# A minibinder for a MarR family regulator

The target is a DNA-binding MarR family transcriptional regulator from Curtobacterium.

Target sequence: MAEDGERVPGGVLLLASVNRLRVAETMLQNRARGRMGLKANDFQTVQFLAAREAADAPARAADLAETLGVSSAAATMTIDRLVARGFAVREPDPDDRRSRIVRLTTAGQHSLTGAYEDLPAAVQELLDAVPAEEAERIAALATAVQEVVDRTATDSSTPTE

Starting binder: MTEEEREEFKELSRQFLESHERLQRILAREREEMARNPSEEAERKAAFFEFAVSVREVLAFLLPLLSLYQQSQ

Backbone model:
Amino acid sequence: MAEDGERVPGGVLLLASVNRLRVAETMLQNRARGRMGLKANDFQTVQFLAAREAADAPARAADLAETLGVSSAAATMTIDRLVARGFAVREPDPDDRRSRIVRLTTAGQHSLTGAYEDLPAAVQELLDAVPAEEAERIAALATAVQEVVDRTATDSSTPTE
Amino acid sequence: MTEEEREEFKELSRQFLESHERLQRILAREREEMARNPSEEAERKAAFFEFAVSVREVLAFLLPLLSLYQQSQ
Repeated sequence: MAEDGERVPGGVLLLASVNRLRVAETMLQNRARGRMGLKANDFQTVQFLAAREAADAPARAADLAETLGVSSAAATMTIDRLVARGFAVREPDPDDRRSRIVRLTTAGQHSLTGAYEDLPAAVQELLDAVPAEEAERIAALATAVQEVVDRTATDSSTPTE
Repeated sequence: MTEEEREEFKELSRQFLESHERLQRILAREREEMARNPSEEAERKAAFFEFAVSVREVLAFLLPLLSLYQQSQ
């Protein structure tokens, strides 16, 4: 709402909204972790594996170690705990049968979604209710911001791989 | 969900995963640097990237969670 005829820029409102959402999520995440009975590192690993599952990009222990900044031994110990809990399983890598990938089990996936109670259904309902025109405008803005960020993060020279 | 929609969702998930893991690697590097060379500047820098990761955590947990939830329906 304008005050003295001035408007708050829309980008500022967007960033403030994201921050308020992040602040609100802290209690939710602590409750979900508690419902799964996991320590912070183990819960973070379940979320890492869930992201890999959603992307159809199976992970190795080395991927976990690199992403979370822990030693190979620490990553292996965390995975061992999750396997012992029935939340994860090691399988032969389909591209190299001498290597192992790590995946969430069906039980691990259900435990994770259940730990958030009705939240997934409520968010899905909210997203389904967004009019297509509004979703398209939001997506276009997000893409434009991403392009600016990518150009700024890249040196002024030729992009590197 | 159609096969086309399924493939679009997988590609979106892959792009988000790549971006999020890149940010996590940056945070890991800043934490390591702070451990090697502690200072107020190093602490502020690590805290900034911890905050940046936390802001992204909303999407980092929601997209995979919704994907797994929909697969279970």

Every structure and binding outcome here is computed, and none is measured.

1. We begin with Arg22Lys, in the binder's first helix. The starting design has no reliably placed complex, so we cannot say what the arginine touches. In this mutant, predicted binding is about the same. The placement stays uncertain, and trading one positive side chain for another tells us little. The starting design remains our baseline, the best design so far.

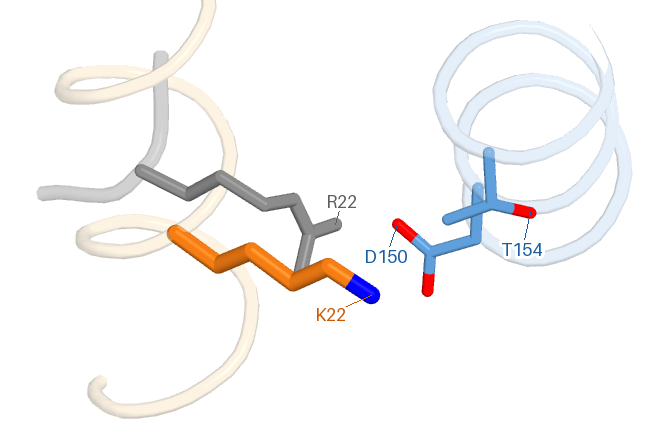
Binder Arg22Lys with target Asp150 and Thr154; in these close-ups the old side chain is gray, the new one orange and the target's residues blue. These views use one predicted model apiece and draw its polar contacts as dashes; the discussion ignores those that don't recur across predictions.

2. Now take Phe48Leu + Arg56Met, both in the second helix, where we likewise have no trustworthy contacts to go on. For this binder, the pair helps predicted binding. Leu48 rests against target Val148 and Val149, while Met56 finds no consistent partner. Leucine plausibly suits that greasy patch, but we cannot divide the credit. Both changes enter the baseline.

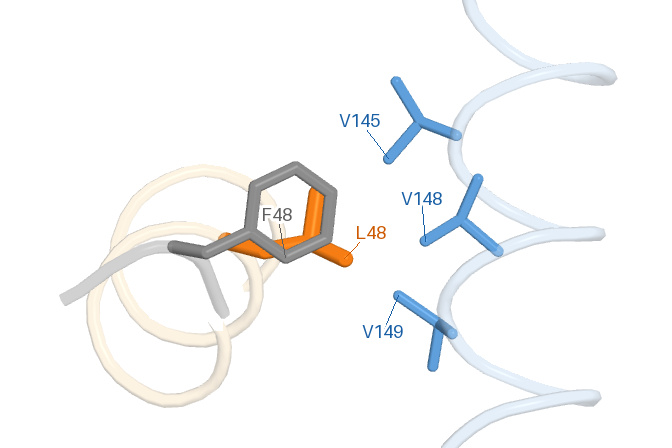
Binder Phe48Leu with target Val145, Val148 and Val149, the old binder overlaid on the new pose.

3. Next comes Glu57Asp + Phe61Val + Leu65Val + Tyr69Trp. Glu57 lies against target Arg22, and Phe61 against Glu25, Gln29, Tyr116 and Leu119. Leu65 meets target Thr113, Tyr116 and Pro120, and Tyr69 covers Pro120 and Ala121. This variant's modelled grip is tighter than before. Asp57 only grazes target Arg22 and Glu25, Val61 keeps Glu25 and Gln29, Val65 trades Pro120 for Leu112, and Trp69 adds Thr113 and Gln124. Binder Ser54 also gains a hydrogen bond to target Arg22. Smaller side chains may let the helix settle better, though no single change is isolated. We keep all four.

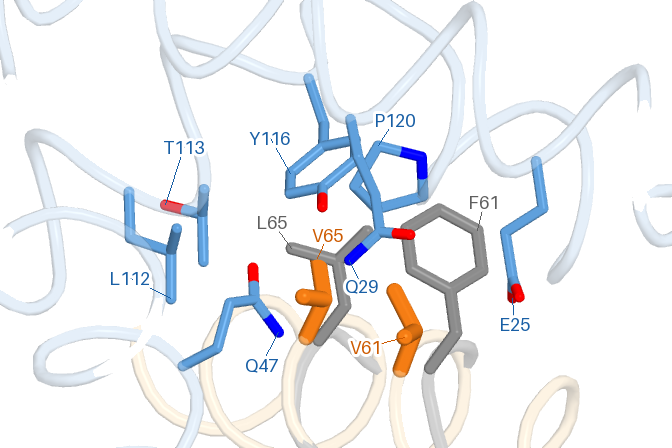
Binder Leu65Val and Phe61Val with target Glu25, Gln29, Thr113, Tyr116 and Pro120 among the residues drawn.

4. Consider Trp69His. The tryptophan spreads over target Thr113, Pro120, Ala121 and Gln124. Histidine may render the binder less potent at binding than the baseline, the prediction says. Of those partners only Pro120 remains, although binder Arg14 gains a hydrogen bond to the backbone of target Ala55. The smaller, more polar ring probably covers this surface too poorly, and we keep tryptophan.

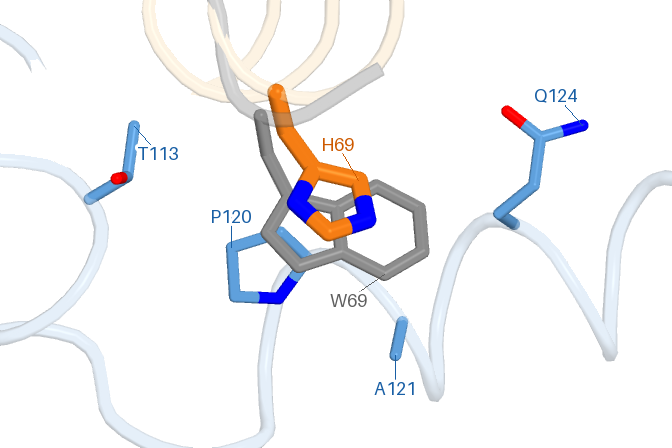
Binder Trp69His with target Thr113, Pro120, Ala121 and Gln124.

5. Back in the first helix, Arg29Phe replaces a residue that just brushes target Ser156. Given this change, the binder is expected to bind about as well as before. Phe29 makes no lasting contact, so the position seems to lie outside the working interface. The baseline stands.

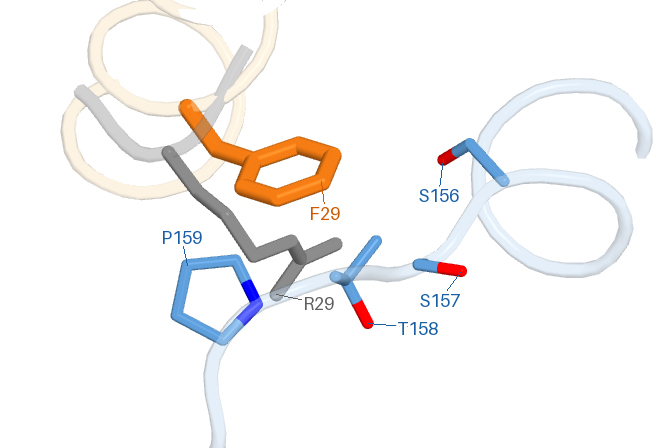
Binder Arg29Phe with target Ser156, Ser157, Thr158 and Pro159.

6. Pro64Ile changes a second-helix residue that sits against target Ala50 and Ala51. Relative to the baseline, it is predicted to bind far better. Ile64 holds both alanines and adds Gln47. The pose shifts too, bringing binder Leu17 onto target Ala51, and binder Glu21 and Gln24 onto target Thr67, while a few other contacts go. Isoleucine offers more nonpolar surface and restores the backbone NH that proline lacks, so both packing and helix shape may benefit. This becomes the baseline.

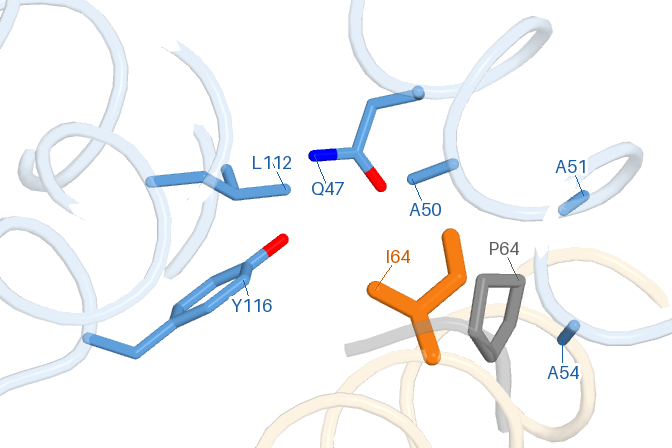
Binder Pro64Ile with target Gln47, Ala50 and Ala51 among the residues drawn.

7. We turn to Glu30Phe + Val61Phe. Glu30 has no regular partner, and Val61 touches target Glu25 and Gln29. In this mutant, computed binding is greatly diminished. Phe30 also finds no partner, while Phe61 adds target Leu28, Tyr116 and Leu119. Binder Leu17 loses target Arg52, and binder Phe51 loses target Arg22. The ring at 61 may be disturbing the fit, but this step cannot separate the two changes. We discard both.

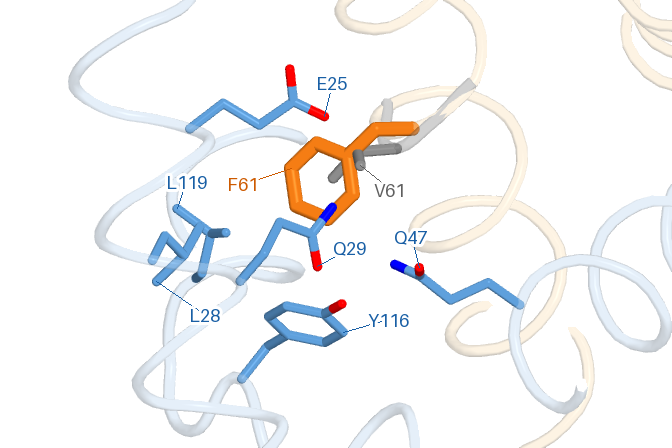
Binder Val61Phe with target Glu25, Leu28, Gln29, Gln47, Tyr116 and Leu119.

8. Ser19Thr adds a methyl group to a first-helix residue in faint contact with target Gln146. For this binder, the change hinders predicted binding. Thr19 actually sits more fully against Gln146, so the contacts do not explain the result. Serine stays.

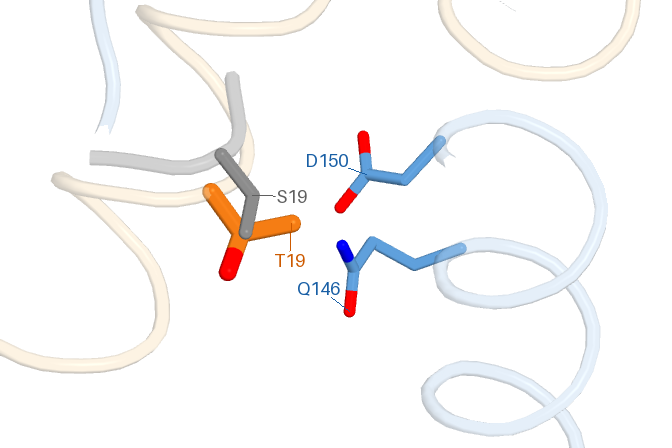
Binder Ser19Thr with target Gln146 and Asp150.

9. Here is Val61Phe by itself, replacing the valine that meets target Glu25 and Gln29. The variant's modelled grip is far looser than before. The ring adds target Tyr116 and Leu119, but binder Val65 loses Tyr116 and binder Ser54 loses its hydrogen bond to target Arg22. So this change alone is enough to do the damage, probably because its bulk displaces neighbouring interactions. We keep valine.

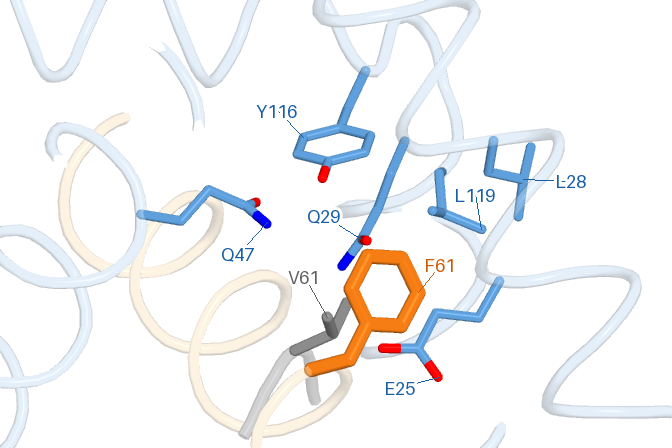
Binder Val61Phe with target Glu25, Gln29, Tyr116 and Leu119 among the residues drawn.

10. Now Glu21Gln. This first-helix glutamate forms a salt bridge with target Arg52 and leans on Thr67. By prediction, the change may render the binder far less potent at binding. Gln21 scarcely reaches either partner, and binder Gln24 and Arg25 come away from target Thr67 and Glu66. Glutamine has nearly the same shape but no charge, which suggests that the salt bridge anchors this stretch of helix. Glutamate stays.

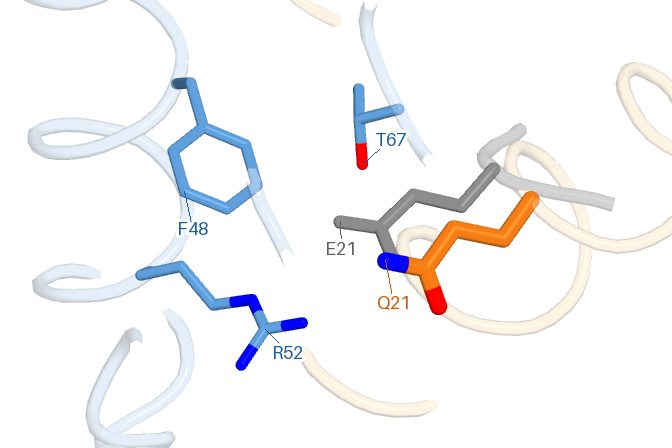
Binder Glu21Gln with target Phe48, Arg52 and Thr67.

11. Ser54Thr alters the second-helix serine that touches target Arg22 and hydrogen-bonds to it. If the binder is given threonine, it is expected to bind far worse. Thr54 still touches the arginine, but the hydrogen bond goes, as do the contacts of binder Phe51 and Val58 with it. The branched side chain probably cannot place its hydroxyl as serine does. We keep serine.

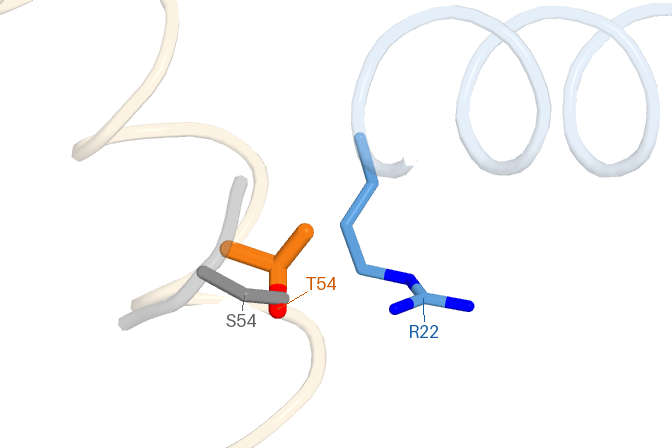
Binder Ser54Thr with target Arg22.

12. Leu62Phe enlarges a residue resting on target Val123. Relative to the baseline, it probably binds worse in the model. Phe62 reaches no new partner, and neighbouring binder Val61 loses target Gln29. The ring may simply nudge the helix out of its seat, so leucine stays.

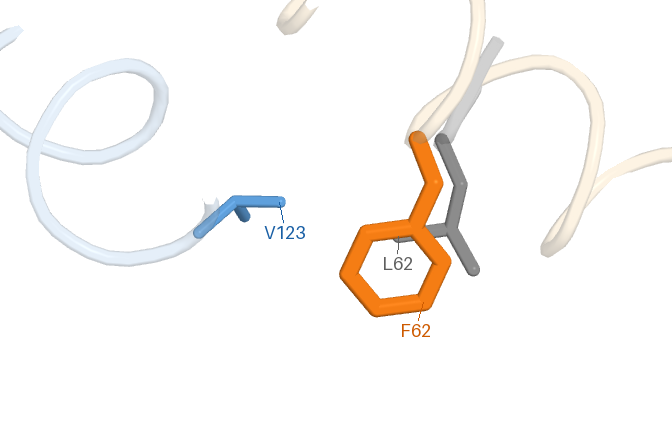
Binder Leu62Phe with target Val123.

13. Next is Glu21Gln + Ile26Ala. Glu21 pairs with target Arg52 and touches Thr67, while Ile26 has no stable contact. In this mutant, predicted binding is sharply diminished. Ala26 picks up target Ala153, but Gln21 again only skims its partners. The lost salt bridge could account for the result, as in step 10, and the alanine does not rescue it. Neither change is kept.

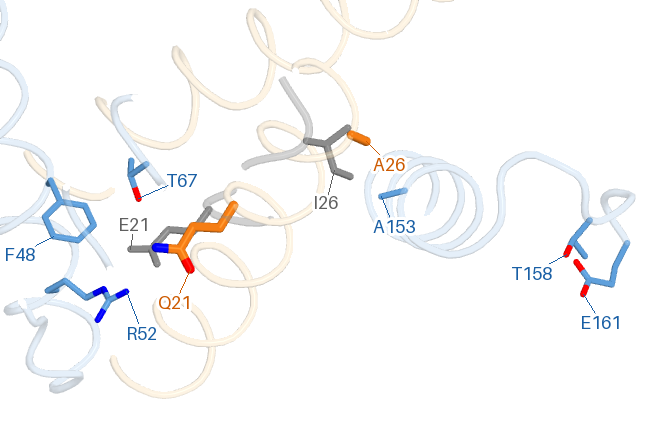
Binder Glu21Gln and Ile26Ala with target Arg52, Thr67 and Ala153 among the residues drawn.

14. Take Val61Phe + Trp69Tyr. Val61 meets target Glu25 and Gln29, and Trp69 now covers Pro120, Ala121 and Gln124. For this binder, the pair greatly hinders computed binding. Tyr69 retains the tryptophan's partners. Phe61 again reaches target Tyr116 and Leu119, while the first helix loses contacts with target Glu66 and Thr67. Since Phe61 is so costly alone, we cannot judge the tyrosine. The baseline stands.

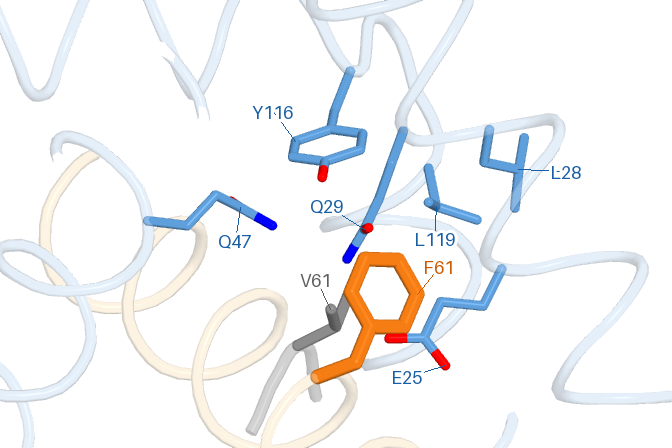
Binder Val61Phe with target Glu25, Leu28, Gln29, Gln47, Tyr116 and Leu119.

15. Val58Ala trims a second-helix residue nestled against target Leu21, Arg22 and Glu25. This variant's predicted grip is much looser than before. Ala58 reaches only Glu25, the pose shifts, and binder Val61 loses that same glutamate. Valine's methyl groups probably fill a space against the target helix that alanine leaves empty. We keep valine.

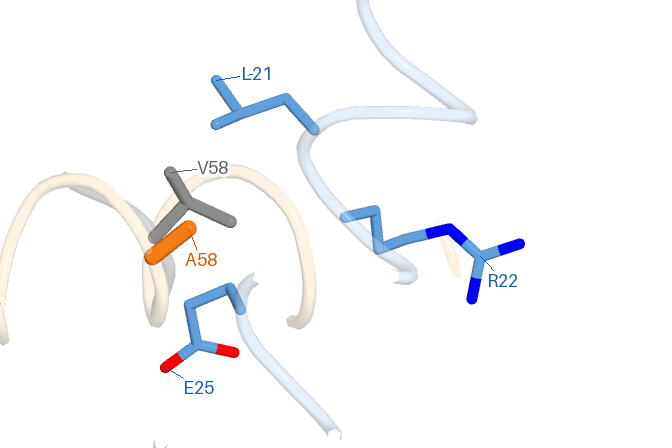
Binder Val58Ala with target Leu21, Arg22 and Glu25.

16. Trp69Pro replaces the ring lying over target Pro120, Ala121 and Gln124. In the model, proline may render the binder far less potent at binding. Pro69 merely grazes target Thr113, and binder Ser54 loses its hydrogen bond to target Arg22. Like histidine, proline gives up coverage, and it may also distort the end of the helix. Tryptophan stays.

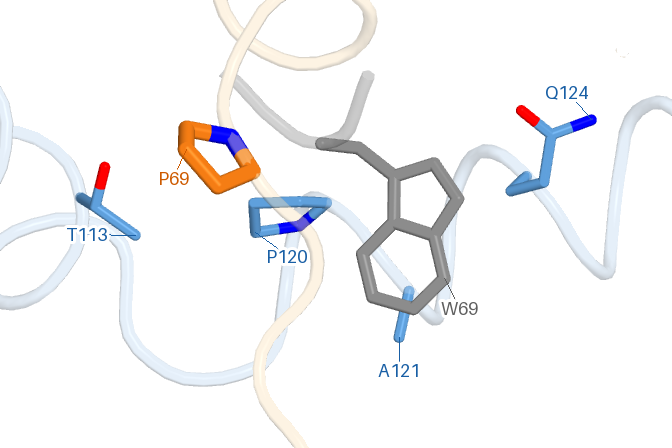
Binder Trp69Pro with target Thr113, Pro120, Ala121 and Gln124.

17. With Ser54Lys, we return to the serine that hydrogen-bonds to target Arg22. Given lysine, the binder is expected to bind worse. Lys54 touches the arginine without the hydrogen bond, and brings a like charge near it. Both replacements here lose that bond, which points to its importance, though the contacts leave unclear why lysine costs less than threonine. Serine stays.

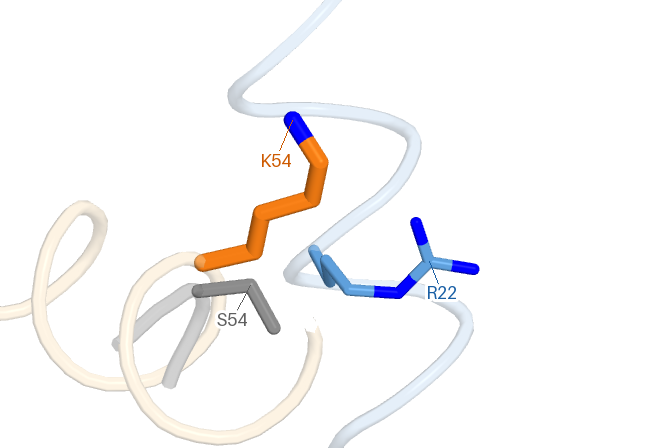
Binder Ser54Lys with target Arg22.

18. Ser67Tyr changes a residue late in the second helix that touches target Ala54. Relative to the baseline, it is predicted to bind better. Tyr67 keeps Ala54 and extends to Glu53, while binder Glu21 gains target Phe48. There seems to be room here for a ring to cover more of the target without displacing its neighbours. We carry tyrosine into the baseline.

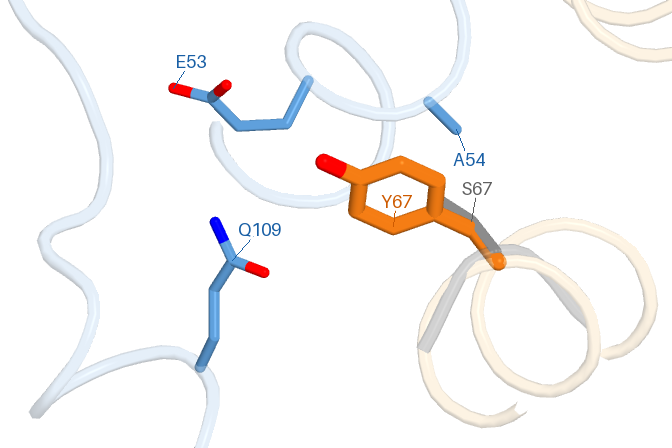
Binder Ser67Tyr with target Glu53, Ala54 and Gln109.

19. On this background we try Val61Phe, with the valine still against target Glu25 and Gln29. In this mutant, computed binding is greatly diminished. Phe61 adds target Leu28, Tyr116 and Leu119, but binder Glu21, Gln24 and Phe51 lose target Phe48, Thr67 and Arg22, respectively. Once again, extra contacts at one position seem to come at the expense of the wider fit. We keep valine.

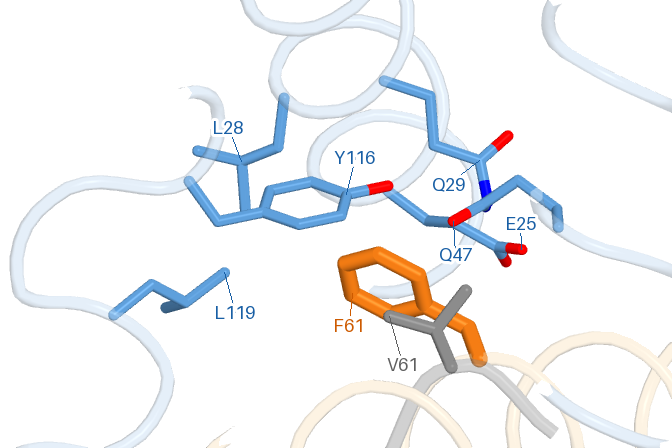
Binder Val61Phe with target Glu25, Leu28, Gln29, Gln47, Tyr116 and Leu119.

Our best design is therefore the one from step 18, carrying Phe48Leu + Arg56Met + Glu57Asp + Phe61Val + Pro64Ile + Leu65Val + Ser67Tyr + Tyr69Trp. It is predicted to bind far better than the start, with a confidently modelled interface.

Final binder: MTEEEREEFKELSRQFLESHERLQRILAREREEMARNPSEEAERKAALFEFAVSVMDVLAVLLIVLYLWQQSQ

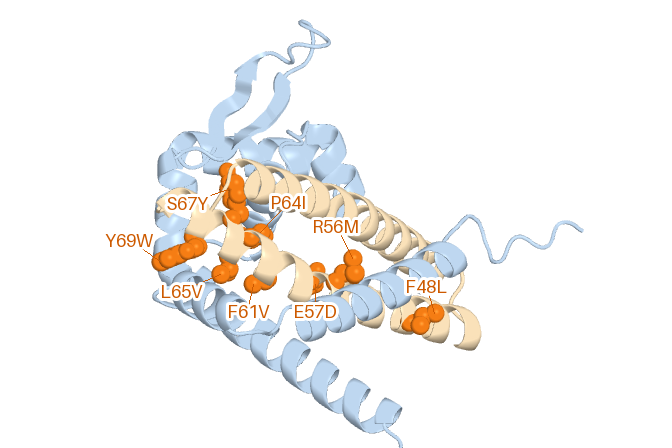
The whole final complex, with the target pale blue, the binder pale orange and the side chains that differ from the start as orange spheres.

So what does this target want from a binder? The predictions favor two polar anchors: a negatively charged Glu21 facing target Arg52, and a small Ser54 hydrogen-bonded to target Arg22. They also favor serine over threonine at binder position 19, which hydrogen-bonds to target Gln146 in the final model.

Along the binder's second helix, they favor nonpolar side chains matched to the space available. That means Val58 against target Leu21, Arg22 and Glu25, a compact Val61 against Glu25 and Gln29, Leu62 on Val123, and Ile64 on Gln47, Ala50 and Ala51. Large rings are favored toward the helix end, with Tyr67 over target Glu53 and Ala54, and Trp69 over Pro120, Ala121 and Gln124.

The predictions argue against neutralizing binder position 21, enlarging 54, shrinking 58, putting phenylalanine at 61 or 62, putting histidine at 69, or placing proline at 64 or 69. Above all, they favor a side chain that leaves its neighbours' contacts intact over one that simply touches more of the target.